# Side-chain swaps in a minibinder against a Streptomycetaceae homeodomain-like domain-containing protein

The binder covered a mostly helical surface of its target, a homeodomain-like domain-containing protein from Streptomycetaceae. This surface included an acidic stretch near the N-terminus, a patch of hydrophobic and amide side chains, and a basic region extending into a loop. The binder was a 65-residue minibinder that lay against it with two helices.

Target sequence: MGDEEVQRVSDALEAVEQIADREERVRAKSRIMANQVQRNKVWSRERTELIRELWDNGNGLSYRQIADRLSIKLSTVQDAFRDYRGSGSHRPKATKPEET

Starting binder sequence: SEKQRRLDELHAQLIVAFNEFAQGLSDAKNAGDDREGKKAASYAIHDASNAMNRVADQIEAVERS

Predicted structure:
Amino acid sequence: MGDEEVQRVSDALEAVEQIADREERVRAKSRIMANQVQRNKVWSRERTELIRELWDNGNGLSYRQIADRLSIKLSTVQDAFRDYRGSGSHRPKATKPEET
Amino acid sequence: SEKQRRLDELHAQLIVAFNEFAQGLSDAKNAGDDREGKKAASYAIHDASNAMNRVADQIEAVERS
């Protein structure tokens, strides 16, 4: 998980809060939020793709192992398969299709 | 207008979700080596990101209406 990179992002957002001029601060926050909305869509898609890759059609990690590996809730892992059809619209078992 | 009132409400929700996202990043920073703290921060970050996506989709839908 890039801890130093997460720290830098947190520090940058804190620096925006320290902008003294209220109008400048609001404009900076608005621009950051607009950019983050677009970035969140990309990040969510990338996360879903990785979750499906780690599960590997039941030959890889279980849902709980994926949730633990990525530090996300089990429900987030389950959501990655909500619209996933694979071959023939079958759904995998809820947990541990493959134990390690 | 009614459209603008809905947009104002959705933008307020977006601000809330973004503040939760920013708090999650701060919590991850402050957790250090605390694995449980890092995990809780990760949950908050991901929940906030999902909320931002949903609100942004709603804003787009209202703007097209």
């Amino acid at each position: 998980m890039g801890d130093e990179e997460v720290q830098r992002v947190s520090d940058a957002l804190e620096a925006v809060e320290q902008i003294a001029d209220r109008e400048e601060r609001v404009r900076a926050k608005s621009r950051i939020m607009a950019n983050q909305v677009q970035r969140n869509k990309v990040w969510s898609r990338e996360r879903t793709e990785l979750i499906r890759e780690l599960w590997d059609n039941g030959n890889g990690l279980s849902y709980r192992q994926i949730a633990d590996r990525l530090s996300i809730k089990l429900s987030t892992v389950q959501d990655a398969f909500r619209d996933y059809r694979g071959s023939g619209s079958h759904r995998p078992k809820a947990t541990k299709p493959e134990e390690t | 207008s009614e459209k603008q009132r809905r947009l104002d409400e959705l933008h307020a929700q977006l601000i809330v979700a973004f503040n939760e996202f920013a708090q999650g990043l701060s919590d991850a920073k402050n957790a250090g080596d605390d694995r449980e703290g890092k995990k809780a921060a990760s949950y908050a970050i991901h929940d906030a990101s999902n909320a931002m996506n949903r609100v942004a989709d709603q804003i787009e839908a209202v703007e097209r209406s």

All structures and outcomes here were computed rather than measured, so every statement about binding is a prediction.

## p.Ser42Asp

With p.Ser42Asp adopted, the target was predicted to be held more weakly than by the starting design. Ser42, on binder helix 2, had rested against target loop residue Ser71 and hydrogen-bonded to its backbone. The variant could not be placed reliably, but a larger, charged group probably suited this close approach poorly. The starting design was kept.

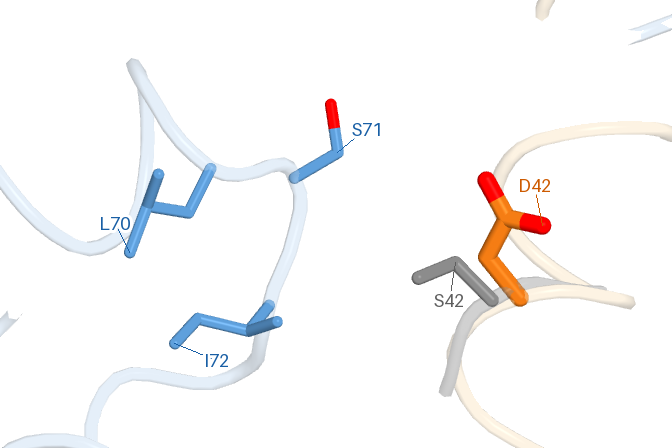
The p.Ser42Asp swap, with the old side chain in gray, the new one in orange, and target Leu70, Ser71 and Ile72 in blue. Each close-up shows one of several predicted models, with close polar atoms joined by dashes; the text counts only contacts that most of the models share.

## p.Lys29Tyr

The p.Lys29Tyr change seemed to hurt predicted binding. Lys29, on binder helix 1, had packed against target Gln7 and formed salt bridges with Asp11 and Glu14. No dependable pose emerged with tyrosine, which presumably could not replace a positive charge beside these acids. Lys29 stayed.

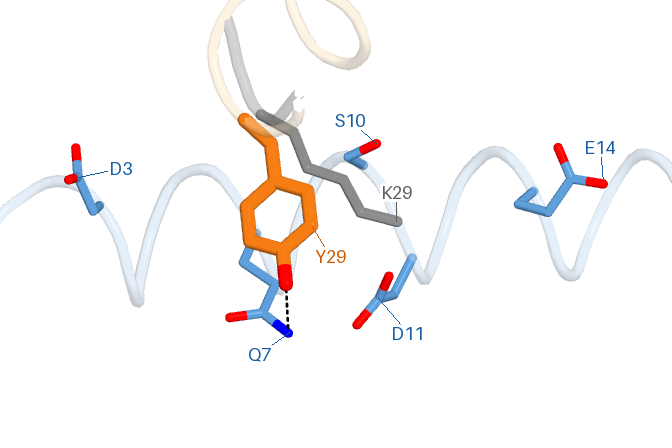
The p.Lys29Tyr swap beside target Gln7, Asp11 and Glu14.

## p.Asn50Asp

The p.Asn50Asp mutation greatly boosted predicted affinity for the target. On binder helix 2, the hydrogen bond from Asn50 to target Arg47 became a salt bridge. Aspartate is nearly the same shape as asparagine, so it likely added charge attraction without disturbing the fit. This became the best design so far, and Asp50 was carried forward.

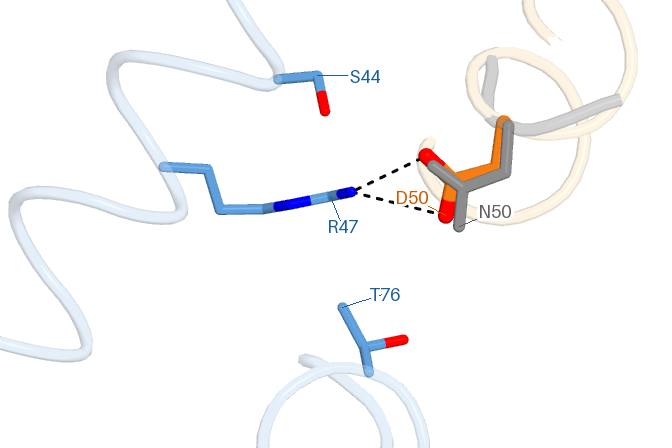
The p.Asn50Asp swap with target Ser44, Arg47 and Thr76.

## p.Leu25His/p.Met52Thr

Scoring p.Leu25His/p.Met52Thr suggested far poorer predicted binding than for the best design so far. Leu25 on binder helix 1 had touched target Ser10, and Met52 on helix 2 had lain against target Gln36. The variant's placement was uncertain. Both swaps made a nonpolar contact residue more polar, but their effects could not be separated, and neither was kept.

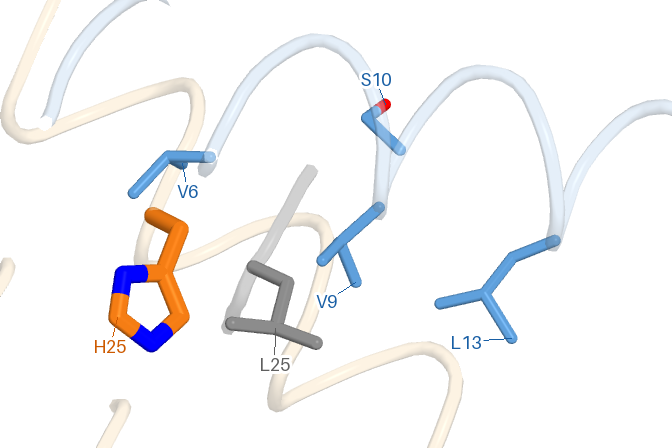
The p.Leu25His swap near target Val6, Val9, Ser10 and Leu13.

## p.Ile15Tyr

The p.Ile15Tyr swap made modelled binding essentially no different. Ile15, on binder helix 1, had contacted target Met33. Tyrosine preserved that contact and also reached the target's own Lys29, suggesting that there was room for a ring but little to gain from one. The swap was not carried forward.

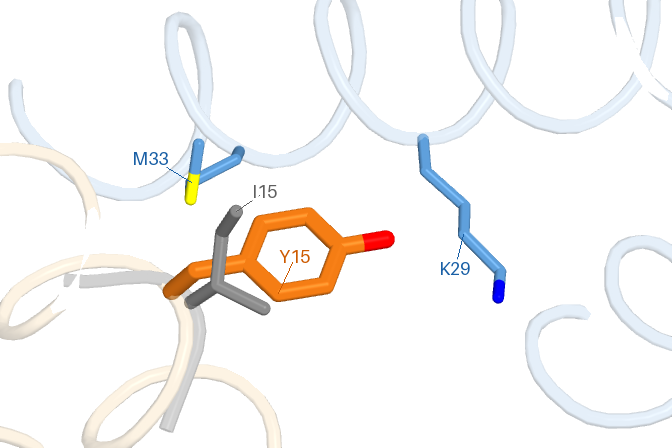
The p.Ile15Tyr swap beside target Lys29 and Met33.

## p.Ser42His

The predicted outcome of p.Ser42His for engagement of the target was a large loss. Histidine only grazed target Ser71 and lacked the backbone hydrogen bond made by binder Ser42. As with aspartate, the side chain may have been too large to sit close to the loop. Serine was retained.

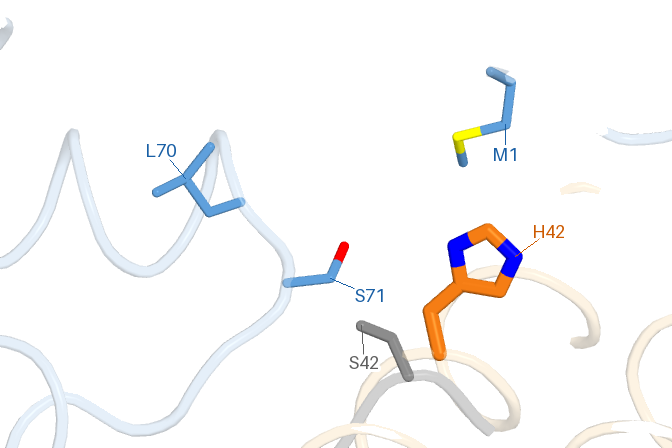
The p.Ser42His swap with target Met1, Leu70 and Ser71.

## p.Phe21Thr

A binder adopting p.Phe21Thr was expected to hold the target much more weakly. Phe21, on binder helix 1, had packed against target Gln36 and Trp43, whereas threonine made no lasting contact. It was probably too short to span the gap that the ring had filled, and the swap was dropped.

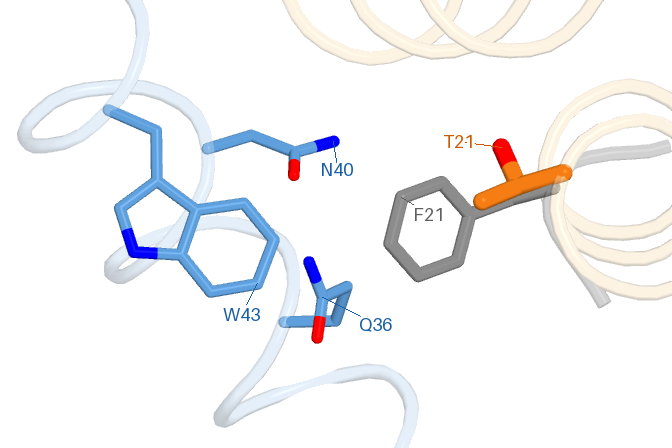
The p.Phe21Thr swap near target Gln36, Asn40 and Trp43.

## p.Leu25Met

The p.Leu25Met change appeared to hurt modelled binding. Binder Leu25 had touched target Ser10, and methionine reached both Ser10 and Val9. The contacts therefore did not explain the decline. Leucine stayed.

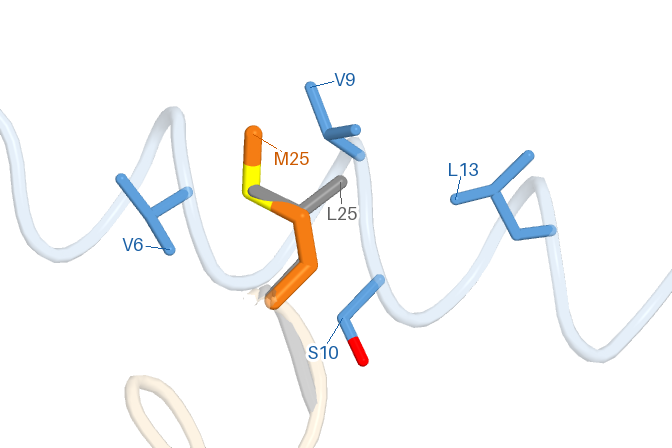
The p.Leu25Met swap among target Val6, Val9, Ser10 and Leu13.

## p.Phe18Leu/p.Phe21Thr

The p.Phe18Leu/p.Phe21Thr mutations severely compromised predicted affinity. Phe18, on binder helix 1, had nestled against target Ile32, Met33 and Gln36, while binder Phe21 covered target Gln36 and Trp43. With both rings gone, no trustworthy pose was found, and the pair was discarded. Because p.Phe21Thr had been very costly alone, the share due to leucine remained unknown.

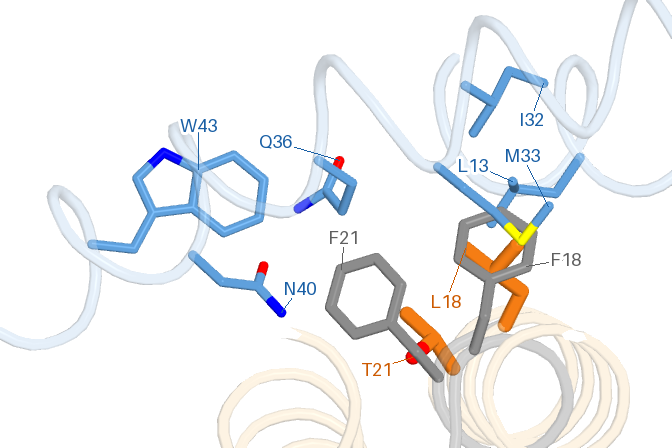
The p.Phe18Leu/p.Phe21Thr swaps with target Ile32, Met33, Gln36 and Trp43.

## p.Phe21Met/p.Asn53Thr

Scoring p.Phe21Met/p.Asn53Thr pointed to poorer computed binding. Binder Met21 still reached target Gln36 and Trp43. On binder helix 2, Asn53 had packed against target Asn40 and hydrogen-bonded to its backbone, but Thr53 merely brushed Asn40 and Lys41. Binder Leu25 also lost its contact with target Ser10. Either swap could have loosened the fit, and neither was kept.

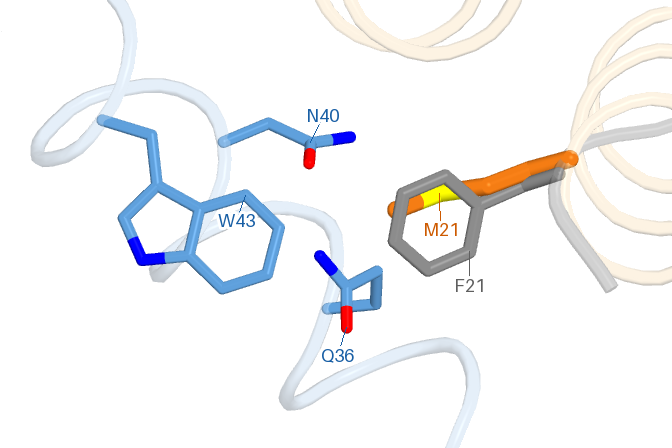
The p.Phe21Met swap beside target Gln36, Asn40 and Trp43.

## p.Ser42Tyr

The p.Ser42Tyr swap made predicted binding much weaker. Tyrosine hydrogen-bonded to target Asp3, giving up the contacts with target Ser71, and was not kept. Aspartate, histidine and tyrosine had all fared worse than serine, which suggested that this binder position needed a small side chain able to bond to the loop backbone.

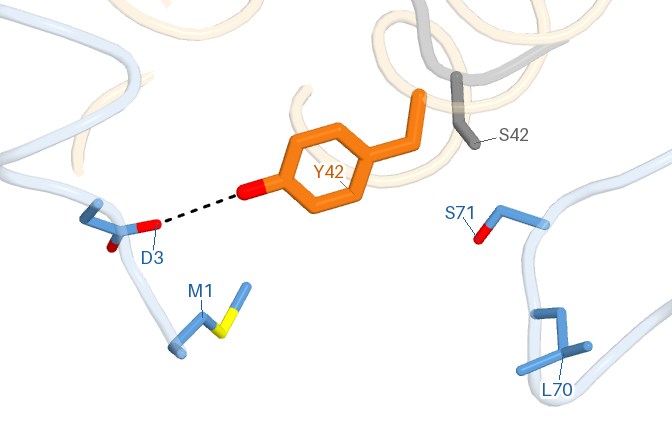
The p.Ser42Tyr swap with target Met1, Asp3, Leu70 and Ser71.

## p.His46Phe

For modelled engagement of the target, p.His46Phe was a large loss. His46, on binder helix 2, had hydrogen-bonded to target Arg47 and leaned on Ile72. Phenylalanine lay against target Arg47 and Thr76 but had no polar atom for that bond, a plausible cause of the decline. Elsewhere, binder Asp57 gained a salt bridge to target Lys41, and binder Leu14 parted from target Val37. Histidine stayed.

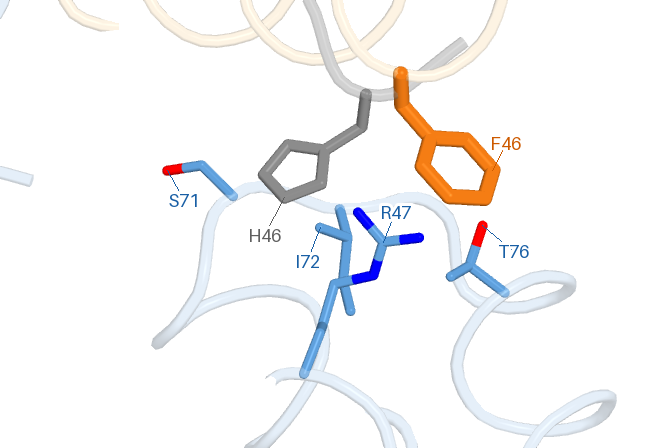
The p.His46Phe swap near target Arg47, Ile72 and Thr76.

## p.Phe18Lys/p.His46Tyr

With p.Phe18Lys/p.His46Tyr adopted, the target was predicted to be held far more weakly. The binder could not be positioned with confidence. Lysine brought a charge to the site facing target Ile32 and Met33, and tyrosine was bulkier than the histidine that had bonded to target Arg47. Either might have disrupted the interface, and both were set aside.

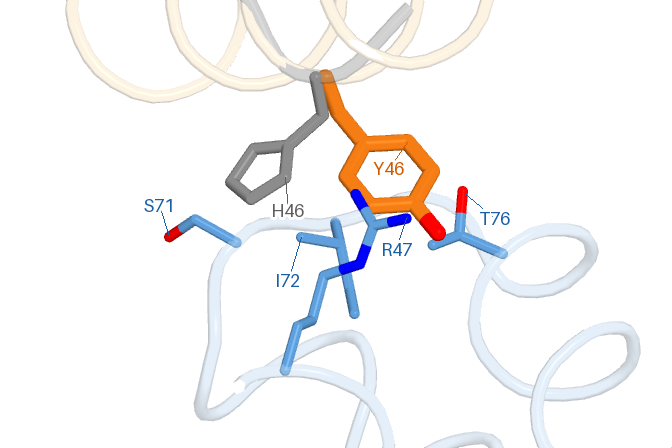
The p.His46Tyr swap, with the variant laid onto the earlier design's pose, beside target Arg47, Ser71, Ile72 and Thr76.

## p.Tyr43Asp

The p.Tyr43Asp change seemed to hurt predicted binding badly. Tyr43, on binder helix 2, had lain across target loop residues Ser71, Ile72 and Lys73, and the variant had no reliable pose. Although an acid might look like a good partner for Lys73, the broad surface of the ring apparently mattered more. Tyrosine was retained.

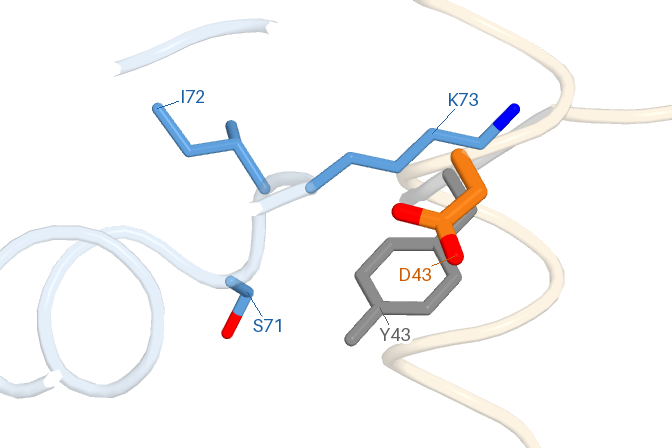
The p.Tyr43Asp swap with target Ser71, Ile72 and Lys73.

## p.Phe21Tyr/p.Tyr43Ala

The p.Phe21Tyr/p.Tyr43Ala mutations sharply compromised computed affinity. Binder Tyr21 packed against target Gln36 and hydrogen-bonded to it but no longer met Trp43. Binder Ala43 touched only Lys73 of the target loop. Lost packing at either site may have outweighed the added polar contacts, which included a salt bridge from binder Lys39 to target Asp68. Neither swap was kept.

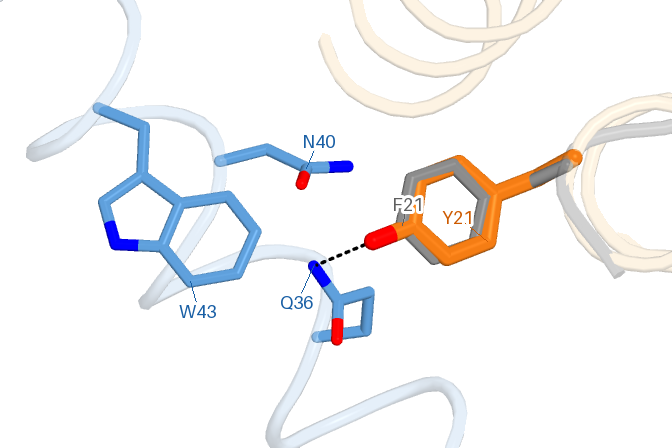
The p.Phe21Tyr swap near target Gln36, Asn40 and Trp43.

## p.Asn53Ile

Scoring p.Asn53Ile suggested better predicted binding. Binder Ile53 gave up the hydrogen bond to the backbone of target Asn40 and packed against both Asn40 and Lys41. Its larger nonpolar surface may have covered their carbon atoms better than asparagine or threonine could. Binder Ser49 also gained packing against target Asn40, and binder Asp57 a salt bridge to target Lys41, although binder Phe21 lost target Trp43. The design with Asp50 and Ile53 became the best design so far.

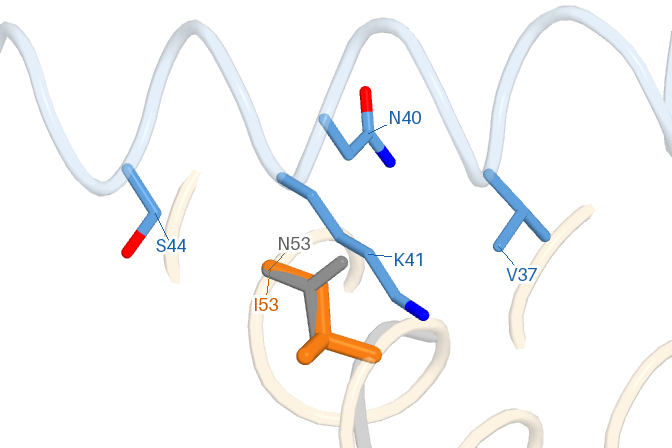
The p.Asn53Ile swap among target Val37, Asn40, Lys41 and Ser44.

## p.Phe18Val

The p.Phe18Val swap made modelled binding weaker. Valine kept target Met33 but lost Ile32 and Gln36, probably because it was too small to cover the patch. Binder Lys29 also lost its contacts with target Ser10 and Glu14, and binder Ser49 its packing against target Asn40, while binder Leu25 picked up target Val6. Phenylalanine stayed.

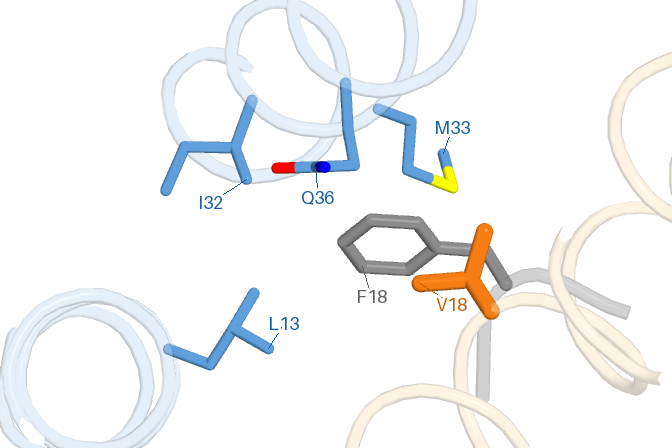
The p.Phe18Val swap with target Leu13, Ile32, Met33 and Gln36.

## p.His46Asp/p.Ile53Ser

The outcome of p.His46Asp/p.Ile53Ser was a large loss in predicted engagement. Binder Asp46 formed a salt bridge with target Arg47 and a hydrogen bond with Thr76, but left Ile72. Binder Ser53 scarcely reached target Asn40, and binder Ser49 stopped packing there too. The new polar contacts apparently did not make up for the lost packing, though neither swap was tested alone. Both were dropped.

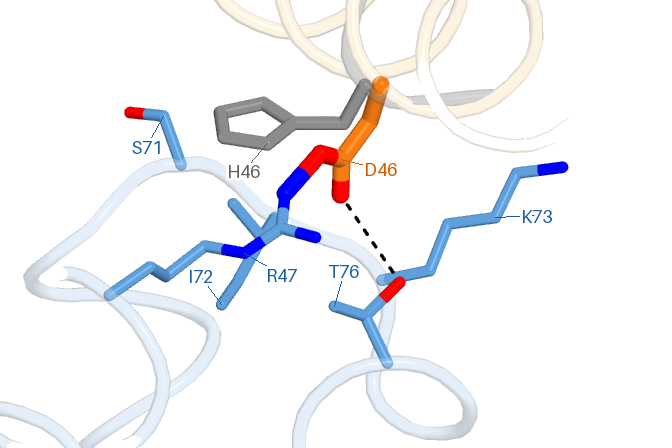
The p.His46Asp swap beside target Arg47, Ile72 and Thr76.

## p.Ile15Thr/p.Ala56Asp

A binder adopting p.Ile15Thr/p.Ala56Asp was expected to hold the target more tightly. Binder Thr15 touched target Met33, as isoleucine had. On binder helix 2, Asp56 kept alanine's contact with target Val37 and added packing and a salt bridge with Lys41. That charge pair was a plausible source of the gain, but the swaps came together, so neither could be given the credit. Both were kept.

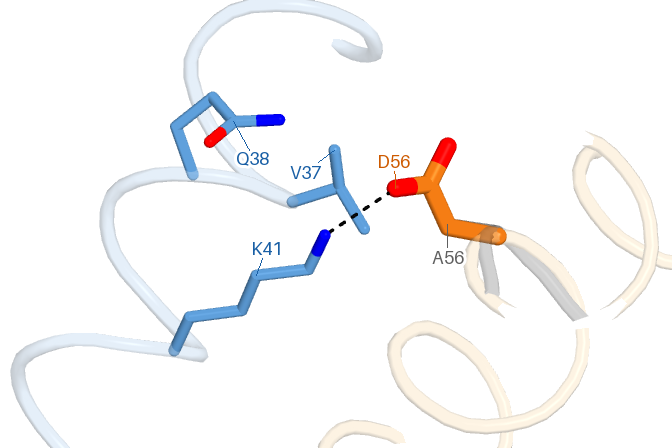
The p.Ala56Asp swap with target Val37, Gln38 and Lys41.

## The best design overall

The best design carried p.Ile15Thr/p.Asn50Asp/p.Asn53Ile/p.Ala56Asp. Its predicted binding was far better than that of the starting design, and its interface was modelled with confidence.

Final binder sequence: SEKQRRLDELHAQLTVAFNEFAQGLSDAKNAGDDREGKKAASYAIHDASDAMIRVDDQIEAVERS

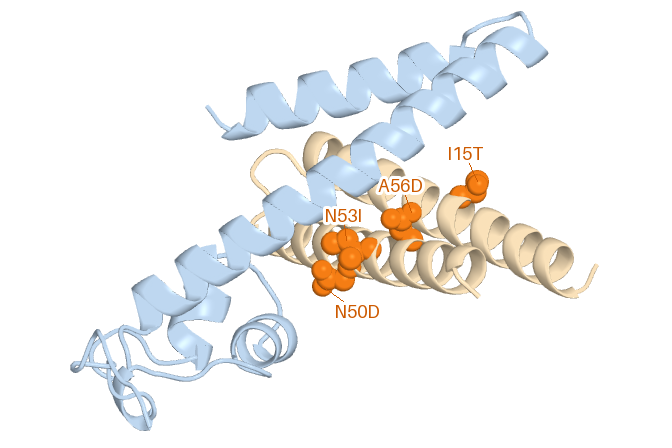
The whole final complex, with the target in pale blue, the binder in pale orange and the side chains that differ from the start as orange spheres.

## What the target wanted from a binder

On binder helix 1, the predictions favored phenylalanine at positions 18 and 21, over target Ile32, Met33 and Gln36. They also favored leucine at 25 and lysine at 29, the latter opposite target Asp11 and Glu14. Binder position 15 was more tolerant, with isoleucine, tyrosine and threonine all reaching target Met33.

On binder helix 2, they favored a small serine at 42 for the backbone of target Ser71, a broad tyrosine at 43 across the loop, and a histidine at 46 that met both target Arg47 and Ile72. Nonpolar isoleucine suited position 53, against target Asn40 and Lys41. Acids matched the basic region: in the best design, binder Asp50 paired with target Arg47, binder Asp47 with target Lys73, and binder Asp56, Asp57 and Glu60 with target Lys41.

The predictions argued against enlarging binder Ser42, shrinking the rings at 18, 21 or 43, removing the charge at 29, or replacing His46. Designs with an added acid were predicted to do better when it preserved an existing contact, as at 50 and 56, and worse when it displaced a side chain resting on the target loop, as at 42, 43 and 46.